How does a binder grip a surface where the edge of a β-strand, offering backbone hydrogen bonds, lies beside a helix that mixes charged and hydrophobic side chains? That is the problem posed by this site on an ATP-binding protein from Thermomonosporaceae, and our binder is a nanobody of 126 residues.

The target sequence: MGGAVPEVWISAADGCDMVRADAVVMFRMDHTGRLTAQLRDEAKVSVTLLEGSSGSGHPPADFHRRLARAIAELADSSGAHLIRAESTDGAWSWISEAL

The starting nanobody: QVQLQESGGGLVQAGGSLRLSCAASGNVRTILFTGWYRQAPGKERELVASITISGRIEYADSVKGRFTISRDNAKNTVYLQMNSLKPEDTAVYYCAAGRLSFSGDSPVDESSVQYWGQGTQVTVSS

Structure prediction before any mutation:
């Protein structure tokens, strides 16, 4: 462990839960835009980060790769951070904020 | 709150150099990127250069090879070294800082700016 390691949290789909990024072993993105995170220490536990939709506004197919990039960018930050998905006029992004 | 203080603007002859500084104070831990934007009269504000907390640097195509962004973490200061200046570089230069927004390959985008400096005029004469 180098210096202080930042705590990176990811907001769950309903906004009620947060998941530690370092507890995640896999991100899964399906064709409906549903994004789930599988946790390391709970063999079958998955948390929904983004609900799927049959209608408008699917995130890009690579949106989970962008989440992995966002986590990596925060590796050199100090303190705790929260990442959440945002969609504005059909443009999807992962927004980070300091806690 | 974060305050951004720019310095280093002024009048310079074409081909000359200028170094802009942006010193941050206040709750600087909320800053996840710092960048320089510029706005010439009658034009939209554009990103010139940015640096993230991980050290990722991006430049506008129009300034690549001429401008260099750098950071001094001990002083909470970001610099923009501007070489080989052209009259087209004339603009008000704004320091900007904020959170990251991952809407594409770049983690930096104007919608993620939370703090703006007052601006410093750079004028390049022929």
């Amino acid at each position: 462990m180098g210096g202080a390691v930042p705590e990176v949290w990811i907001s769950a789909a309903d906004g009620c839960d947060m998941v530690r990024a370092d507890a995640v072993v896999m991100f899964r993105m399906d064709h409906t835009g549903r994004l789930t995170a599988q946790l390391r220490d709970e063999a079958k536990v998955s948390v929904t980060l983004l609900e799927g939709s049959s209608g408008s506004g699917h995130p890009p197919a690579d949106f989970h790769r962008r989440l992995a990039r966002a986590i990596a960018e925060l590796a050199d930050s100090s303190g705790a951070h929260l990442i959440r998905a945002e969609s504005t006029d059909g443009a999807w992004s992962w927004i980070s904020e300091a806690l | 709150q974060v305050q951004l203080q720019e310095s280093g603007g002024g009048l310079v002859q074409a081909g000359g150099s200028l170094r802009l500084s942006c010193a941050a104070s206040g709750n600087v831990r909320t800053i996840l990127f710092t960048g320089w934007y510029r706005q010439a009269p009658g034009k939209e504000r554009e990103l010139v250069a940015s640096i993230t907390i991980s050290g990722r640097i991006e430049y506008a195509d129009s300034v690549k090879g001429r401008f260099t962004i750098s950071r001094d973490n001990a002083k909470n200061t970001v610099y923009l070294q501007m070489n080989s200046l052209k009259p087209e570089d004339t603009a008000v230069y704004y320091c900007a800082a904020g959170r990251l927004s991952f809407s594409g390959d770049s983690p930096v985008d104007e919608s993620s700016v939370q703090y703006w400096g007052q601006g410093t005029q750079v004028t390049v004469s022929s």

Residues are numbered sequentially along each chain, with no antibody numbering scheme. Every structure and binding effect we discuss is computed, and none is measured.

At the start, the nanobody's CDR3 pairs with the target strand at Trp94 and Ser96, CDR2 meets the helix at Glu73, and CDR1 reaches the end of the chain. Substitutions are always in the nanobody. We compare each design with the reference, the best design so far, beginning with this one.

## Design 1

We begin with T52Q+L100F+F102I. Thr52 in CDR2 hydrogen-bonds to target Glu73. In CDR3, Leu100 and Phe102 both lie against that glutamate and pair with the strand's backbone, while Phe102 also touches target Ala70 and Trp94.

Incorporating the three is predicted to reduce affinity. No reliable bound structure emerges, so we cannot inspect new contacts or blame any one substitution.

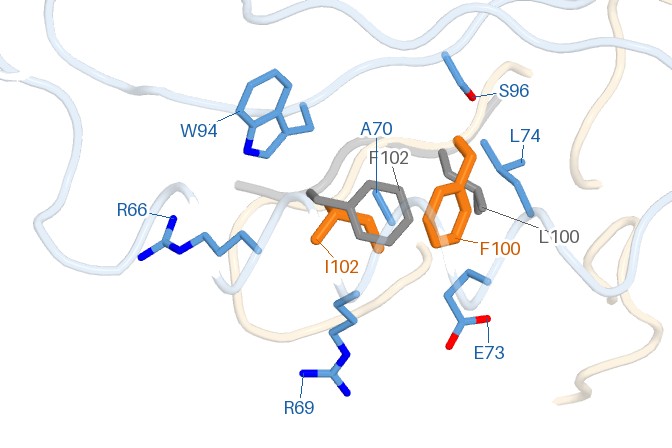
F102I and L100F near target Ala70, Glu73, Trp94 and Ser96, with old side chains in gray, new ones in orange and target residues in blue. These views use one predicted model apiece and draw its polar contacts as dashes; the text follows the consensus of the predictions, so the two can differ.

## Design 2

Next comes R56Y+D105G+P107K. Arg56 in CDR2 grazes target Arg69 and Glu73. In CDR3, Asp105 forms a salt bridge with Arg69, and Pro107 has no lasting contact.

The combination weakens predicted binding, and the nanobody's placement becomes uncertain. Removing the salt bridge could matter, but so could either accompanying change.

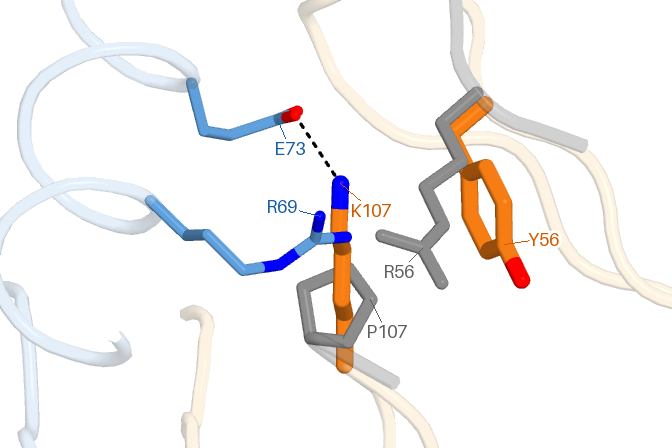
P107K and R56Y with target Arg69 and Glu73.

## Design 3

Now consider T52S+S54Q+L100V. The hydroxyls of Thr52 and Ser54 both hydrogen-bond to target Glu73, and Leu100 rests against it.

The modelled hold on the target is looser than the reference's, with no dependable bound arrangement. All three substitutions reshape the surroundings of one glutamate, which may need a close fit, though their effects cannot be separated.

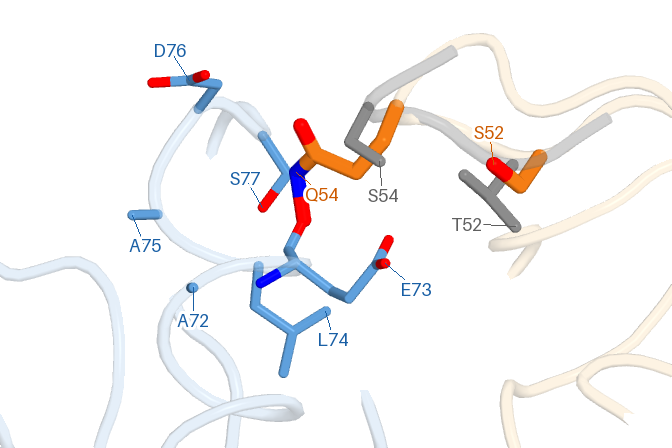
S54Q and T52S beside target Glu73, Asp76 and Ser77.

## Design 4

Here P107K appears alone, replacing the CDR3 proline that makes no persistent contact with the target.

Applied to the reference, it is predicted to disfavor binding. The complex is too uncertain for contacts to explain why. Proline restricts the backbone and may help shape the loop, or the added positive charge may be unwelcome. Either way, this substitution could suffice to explain design 2.

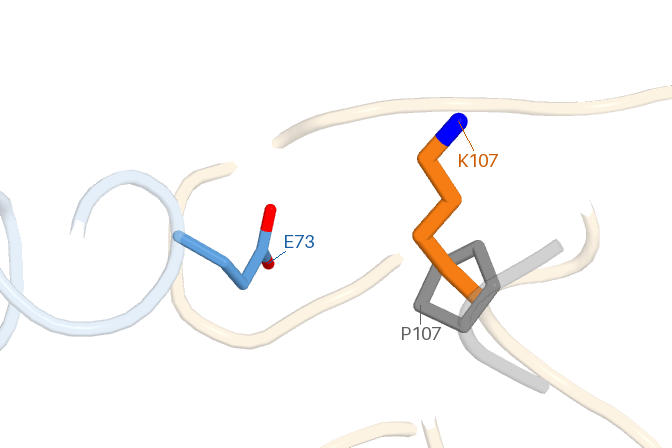
P107K with target Glu73.

## Design 5

S54D replaces the CDR2 serine that touches and hydrogen-bonds to target Glu73.

Incorporating it lowers the expected affinity, and no trustworthy pose results. The likely reason is charge: a hydroxyl can donate a hydrogen bond to glutamate, whereas aspartate faces it with another carboxylate, with target Asp76 also nearby.

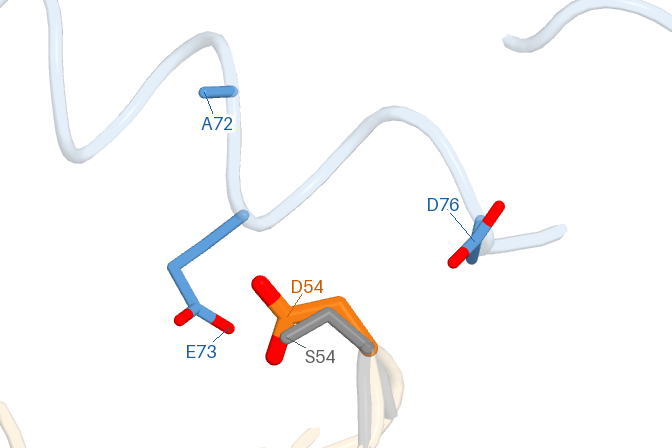
S54D, with the variant laid onto the earlier design's pose, near target Ala72, Glu73 and Asp76.

## Design 6

F102L changes the CDR3 residue that sits between helix and strand, against target Ala70, Glu73 and Trp94.

This weakens computed binding and leaves the binding mode unresolved. Leucine is still hydrophobic, but smaller and not flat, so it probably fills this space less well. The isoleucine in design 1 may share that shortcoming.

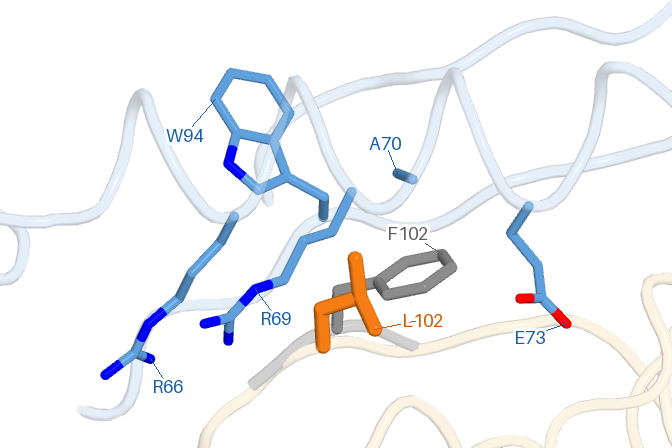
F102L among target Arg69, Ala70, Glu73 and Trp94.

## Design 7

R56Q takes the charge off the CDR2 residue that brushes target Arg69 and Glu73.

The predicted hold stays about as it was. Glutamine only skims Glu73, suggesting that this position contributes little in the present arrangement. We keep the reference.

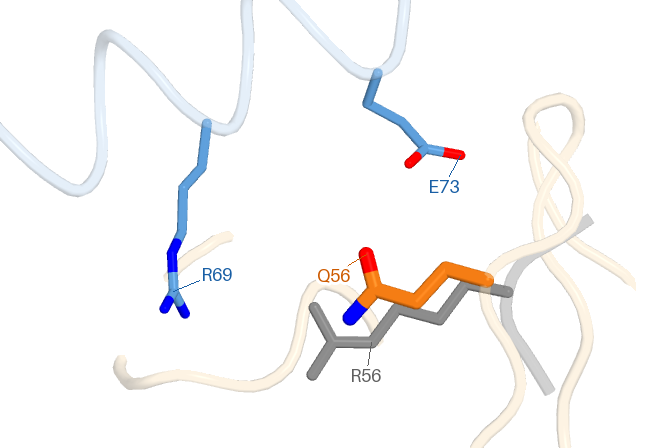
R56Q with target Arg69 and Glu73.

## Design 8

E58D shortens a CDR2 side chain that has no regular partner on the target.

Applied to the reference, it is roughly binding-neutral in the prediction. Aspartate keeps the charge and likewise stays clear of the target, so the reference stands.

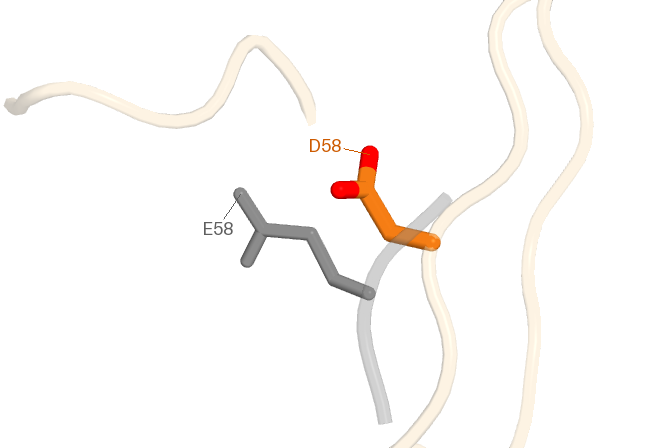
E58D, with no target residue close enough to draw.

## Design 9

With F102W we return to the phenylalanine lying against target Ala70, Glu73 and Trp94.

Incorporating it is predicted to boost affinity. Tryptophan keeps the backbone hydrogen bond to Trp94, and its packing shifts toward the helix, covering Arg69 as well as Ala70 and Glu73. Taken with the leucine result, this suggests that the space rewards a broad aromatic face. This design becomes the reference.

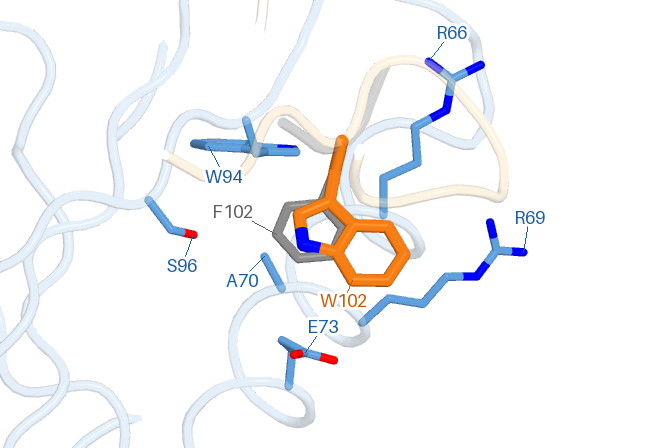
F102W among target Arg69, Ala70, Glu73, Trp94 and Ser96.

## Design 10

L32Y takes us to CDR1, where the reference's leucine touches target His81, Ser96 and Glu97.

The substitution strengthens predicted binding. Tyrosine extends the packing to Leu74 and Ala98, and hydrogen-bonds to His81 and the backbone of Glu97 and Ala98. A ring tipped with a hydroxyl seems well suited to this partly hydrophobic, partly polar patch.

Other contacts adjust too. Nanobody Trp102 reaches target Leu74, Leu100 trades packing on Ser96 for a further hydrogen bond, and Arg56 forms a salt bridge with Glu73. The bridge from Asp105 to target Arg69 disappears, so it appears dispensable here. We carry L32Y forward with F102W.

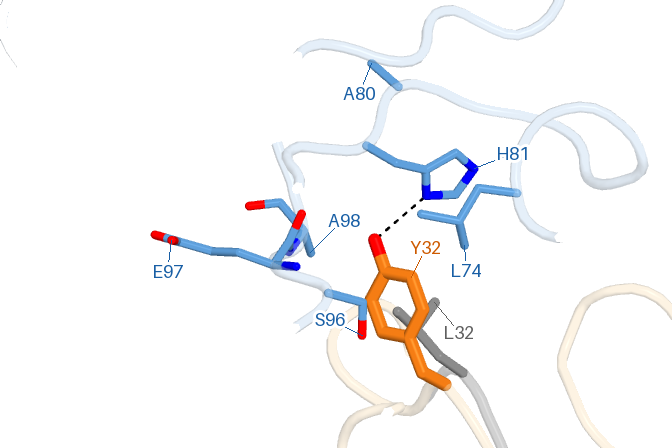
L32Y with target Leu74, His81, Ser96, Glu97 and Ala98.

## Design 11

S112D adds a negative charge in CDR3, at a serine without sustained target contact.

It leaves the modelled hold far looser than the reference's. Aspartate does not engage the target either, so the contacts offer no explanation. An effect on loop shape is possible, but that is conjecture.

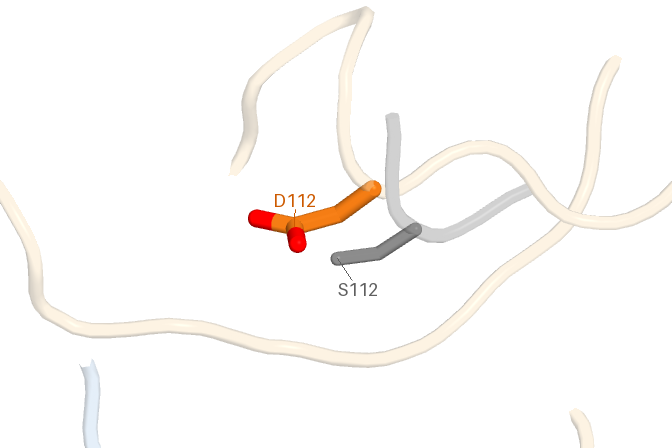
S112D, with no target residue within drawing range.

## Design 12

Y32R replaces the tyrosine that packs from target Leu74 to Ala98 and hydrogen-bonds to His81 and the backbone.

Applied to the reference, it strongly disfavors predicted binding. Arginine retains a hydrogen bond to His81 but packs only against Ala98. Nanobody Leu100 loses its extra bond to target Ser96, although Ser101 gains one to Ser93. Length and hydrogen bonding apparently cannot replace the ring's fit.

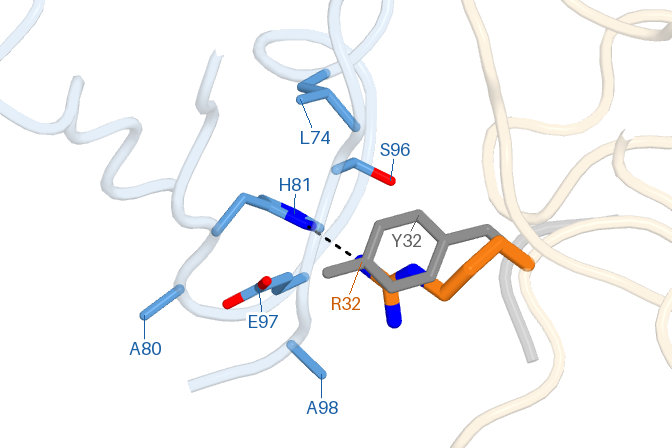
Y32R with target Leu74, His81, Glu97 and Ala98.

## Design 13

W102L+D105S+P107A alters CDR3. Trp102 now spans target Arg69, Ala70, Glu73, Leu74, Trp94 and Ser96, while Asp105 and Pro107 only graze Arg69 and Glu73, respectively.

Incorporating the set sharply reduces computed affinity, and no convincing complex forms. Design 6 makes the leucine a suspect, but losing the proline or aspartate may contribute.

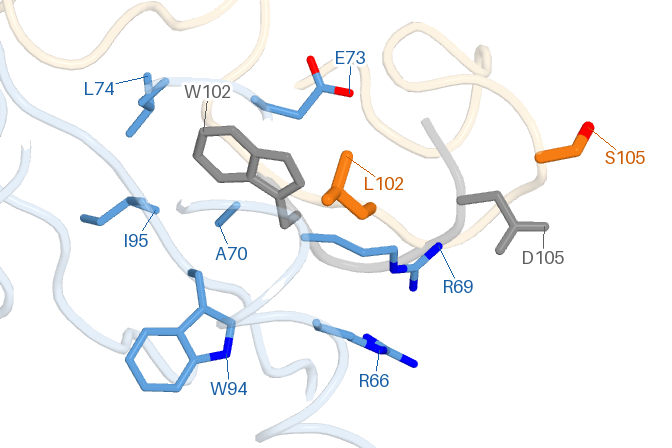
W102L and D105S near target Arg69, Ala70, Glu73, Leu74 and Trp94.

## Design 14

Now take I57T+E58D+S103G. Neither CDR2 residue keeps contact with the target. Ser103 in CDR3 touches target Ser93 and hydrogen-bonds to Arg66 through its backbone.

Together they strengthen predicted binding. Thr57 and Asp58 remain out of contact. Gly103 gives up the packing but keeps the bond to Arg66, and nanobody Ser101 gains a hydrogen bond to Ser93. Glycine may let the loop settle against the strand, but it is not tested alone, and E58D by itself was about neutral earlier. All three enter the reference.

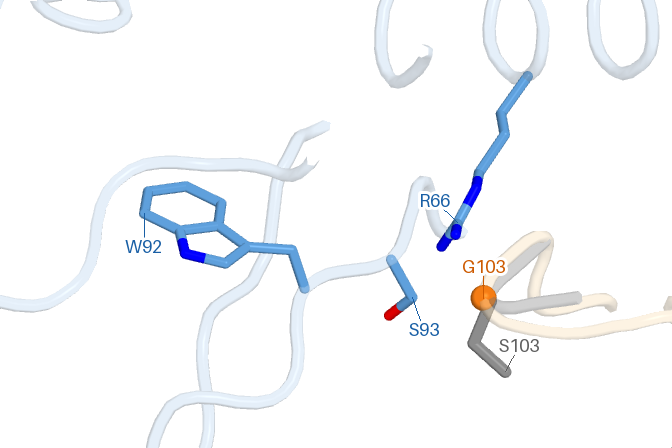
S103G with target Arg66, Trp92 and Ser93.

## Design 15

D109S removes a CDR3 charge that has no stable contact with the target.

The expected hold remains essentially as it was. Serine finds no partner either, so this charge seems to matter little. The reference is unchanged.

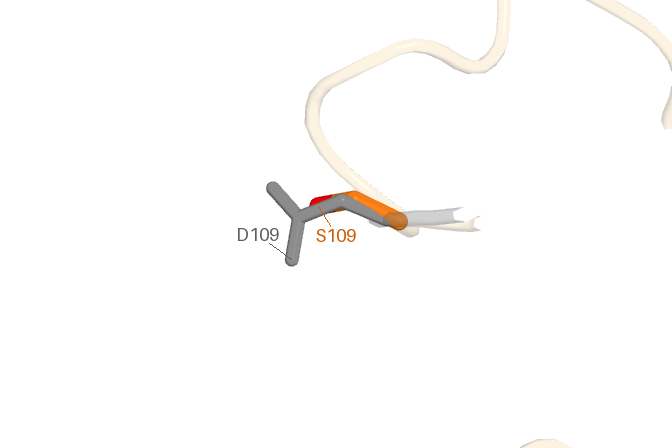
D109S, with no target residue near enough to show.

## Design 16

W102F puts phenylalanine in place of the tryptophan bridging the target's helix and strand.

Applied to the reference, it disfavors modelled binding. Phenylalanine keeps Arg69, Ala70, Glu73 and Trp94, but misses Leu74 and Ser96, and nanobody Ser54 loses contact with target Asp76. The larger ring's reach probably explains why tryptophan is preferred in both backgrounds.

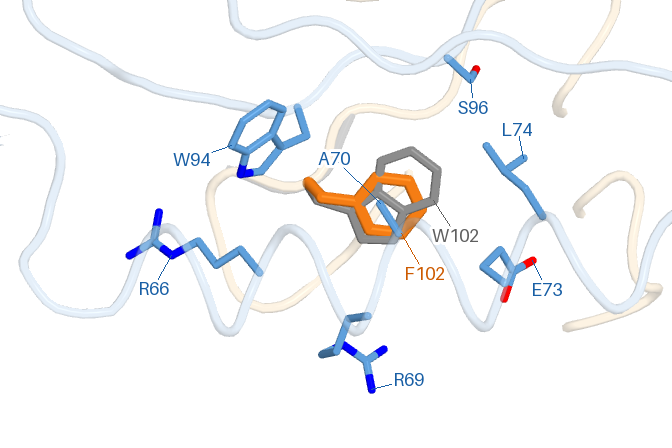
W102F among target Arg69, Ala70, Glu73, Leu74, Trp94 and Ser96.

## What this target wants

The best overall is design 14, carrying L32Y+I57T+E58D+F102W+S103G. It is predicted to bind far better than the starting nanobody, though its modelled interface is only moderately certain.

Its sequence: QVQLQESGGGLVQAGGSLRLSCAASGNVRTIYFTGWYRQAPGKERELVASITISGRTDYADSVKGRFTISRDNAKNTVYLQMNSLKPEDTAVYYCAAGRLSWGGDSPVDESSVQYWGQGTQVTVSS

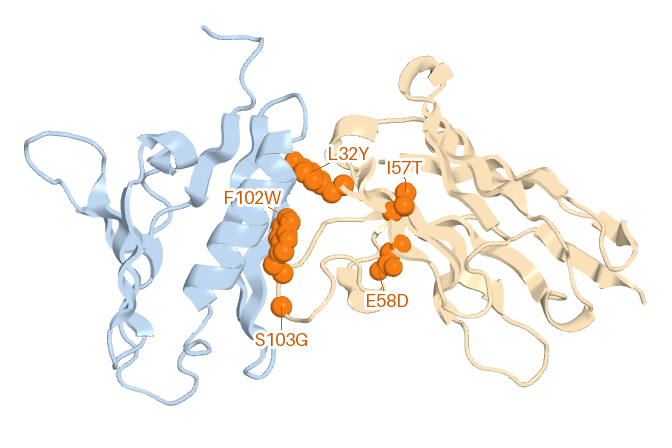
The whole final complex, with the target in pale blue, the nanobody in pale orange and side chains that differ from the start as orange spheres.

The predictions favor two aromatic anchors on the nanobody. Position 102 does best with tryptophan, lying between helix and strand, ahead of phenylalanine and then leucine. Position 32 does best with tyrosine, which combines packing with hydrogen bonds to target His81 and the Glu97 backbone.

Around these anchors, the favored design pairs the backbone of Leu100 and Trp102 with target Ser96 and Trp94, and offers small hydroxyl side chains at 52 and 54 to target Glu73. Glycine at 103 suits the loop, though its individual benefit is unproven.

The predictions argue against shrinking the ring at 102, arginine at 32 and a negative charge at 54. They also disfavor lysine in place of Pro107 and aspartate at 112, even though Asp109 can become serine with little effect. A CDR3 residue that hardly meets the target is not necessarily free to change.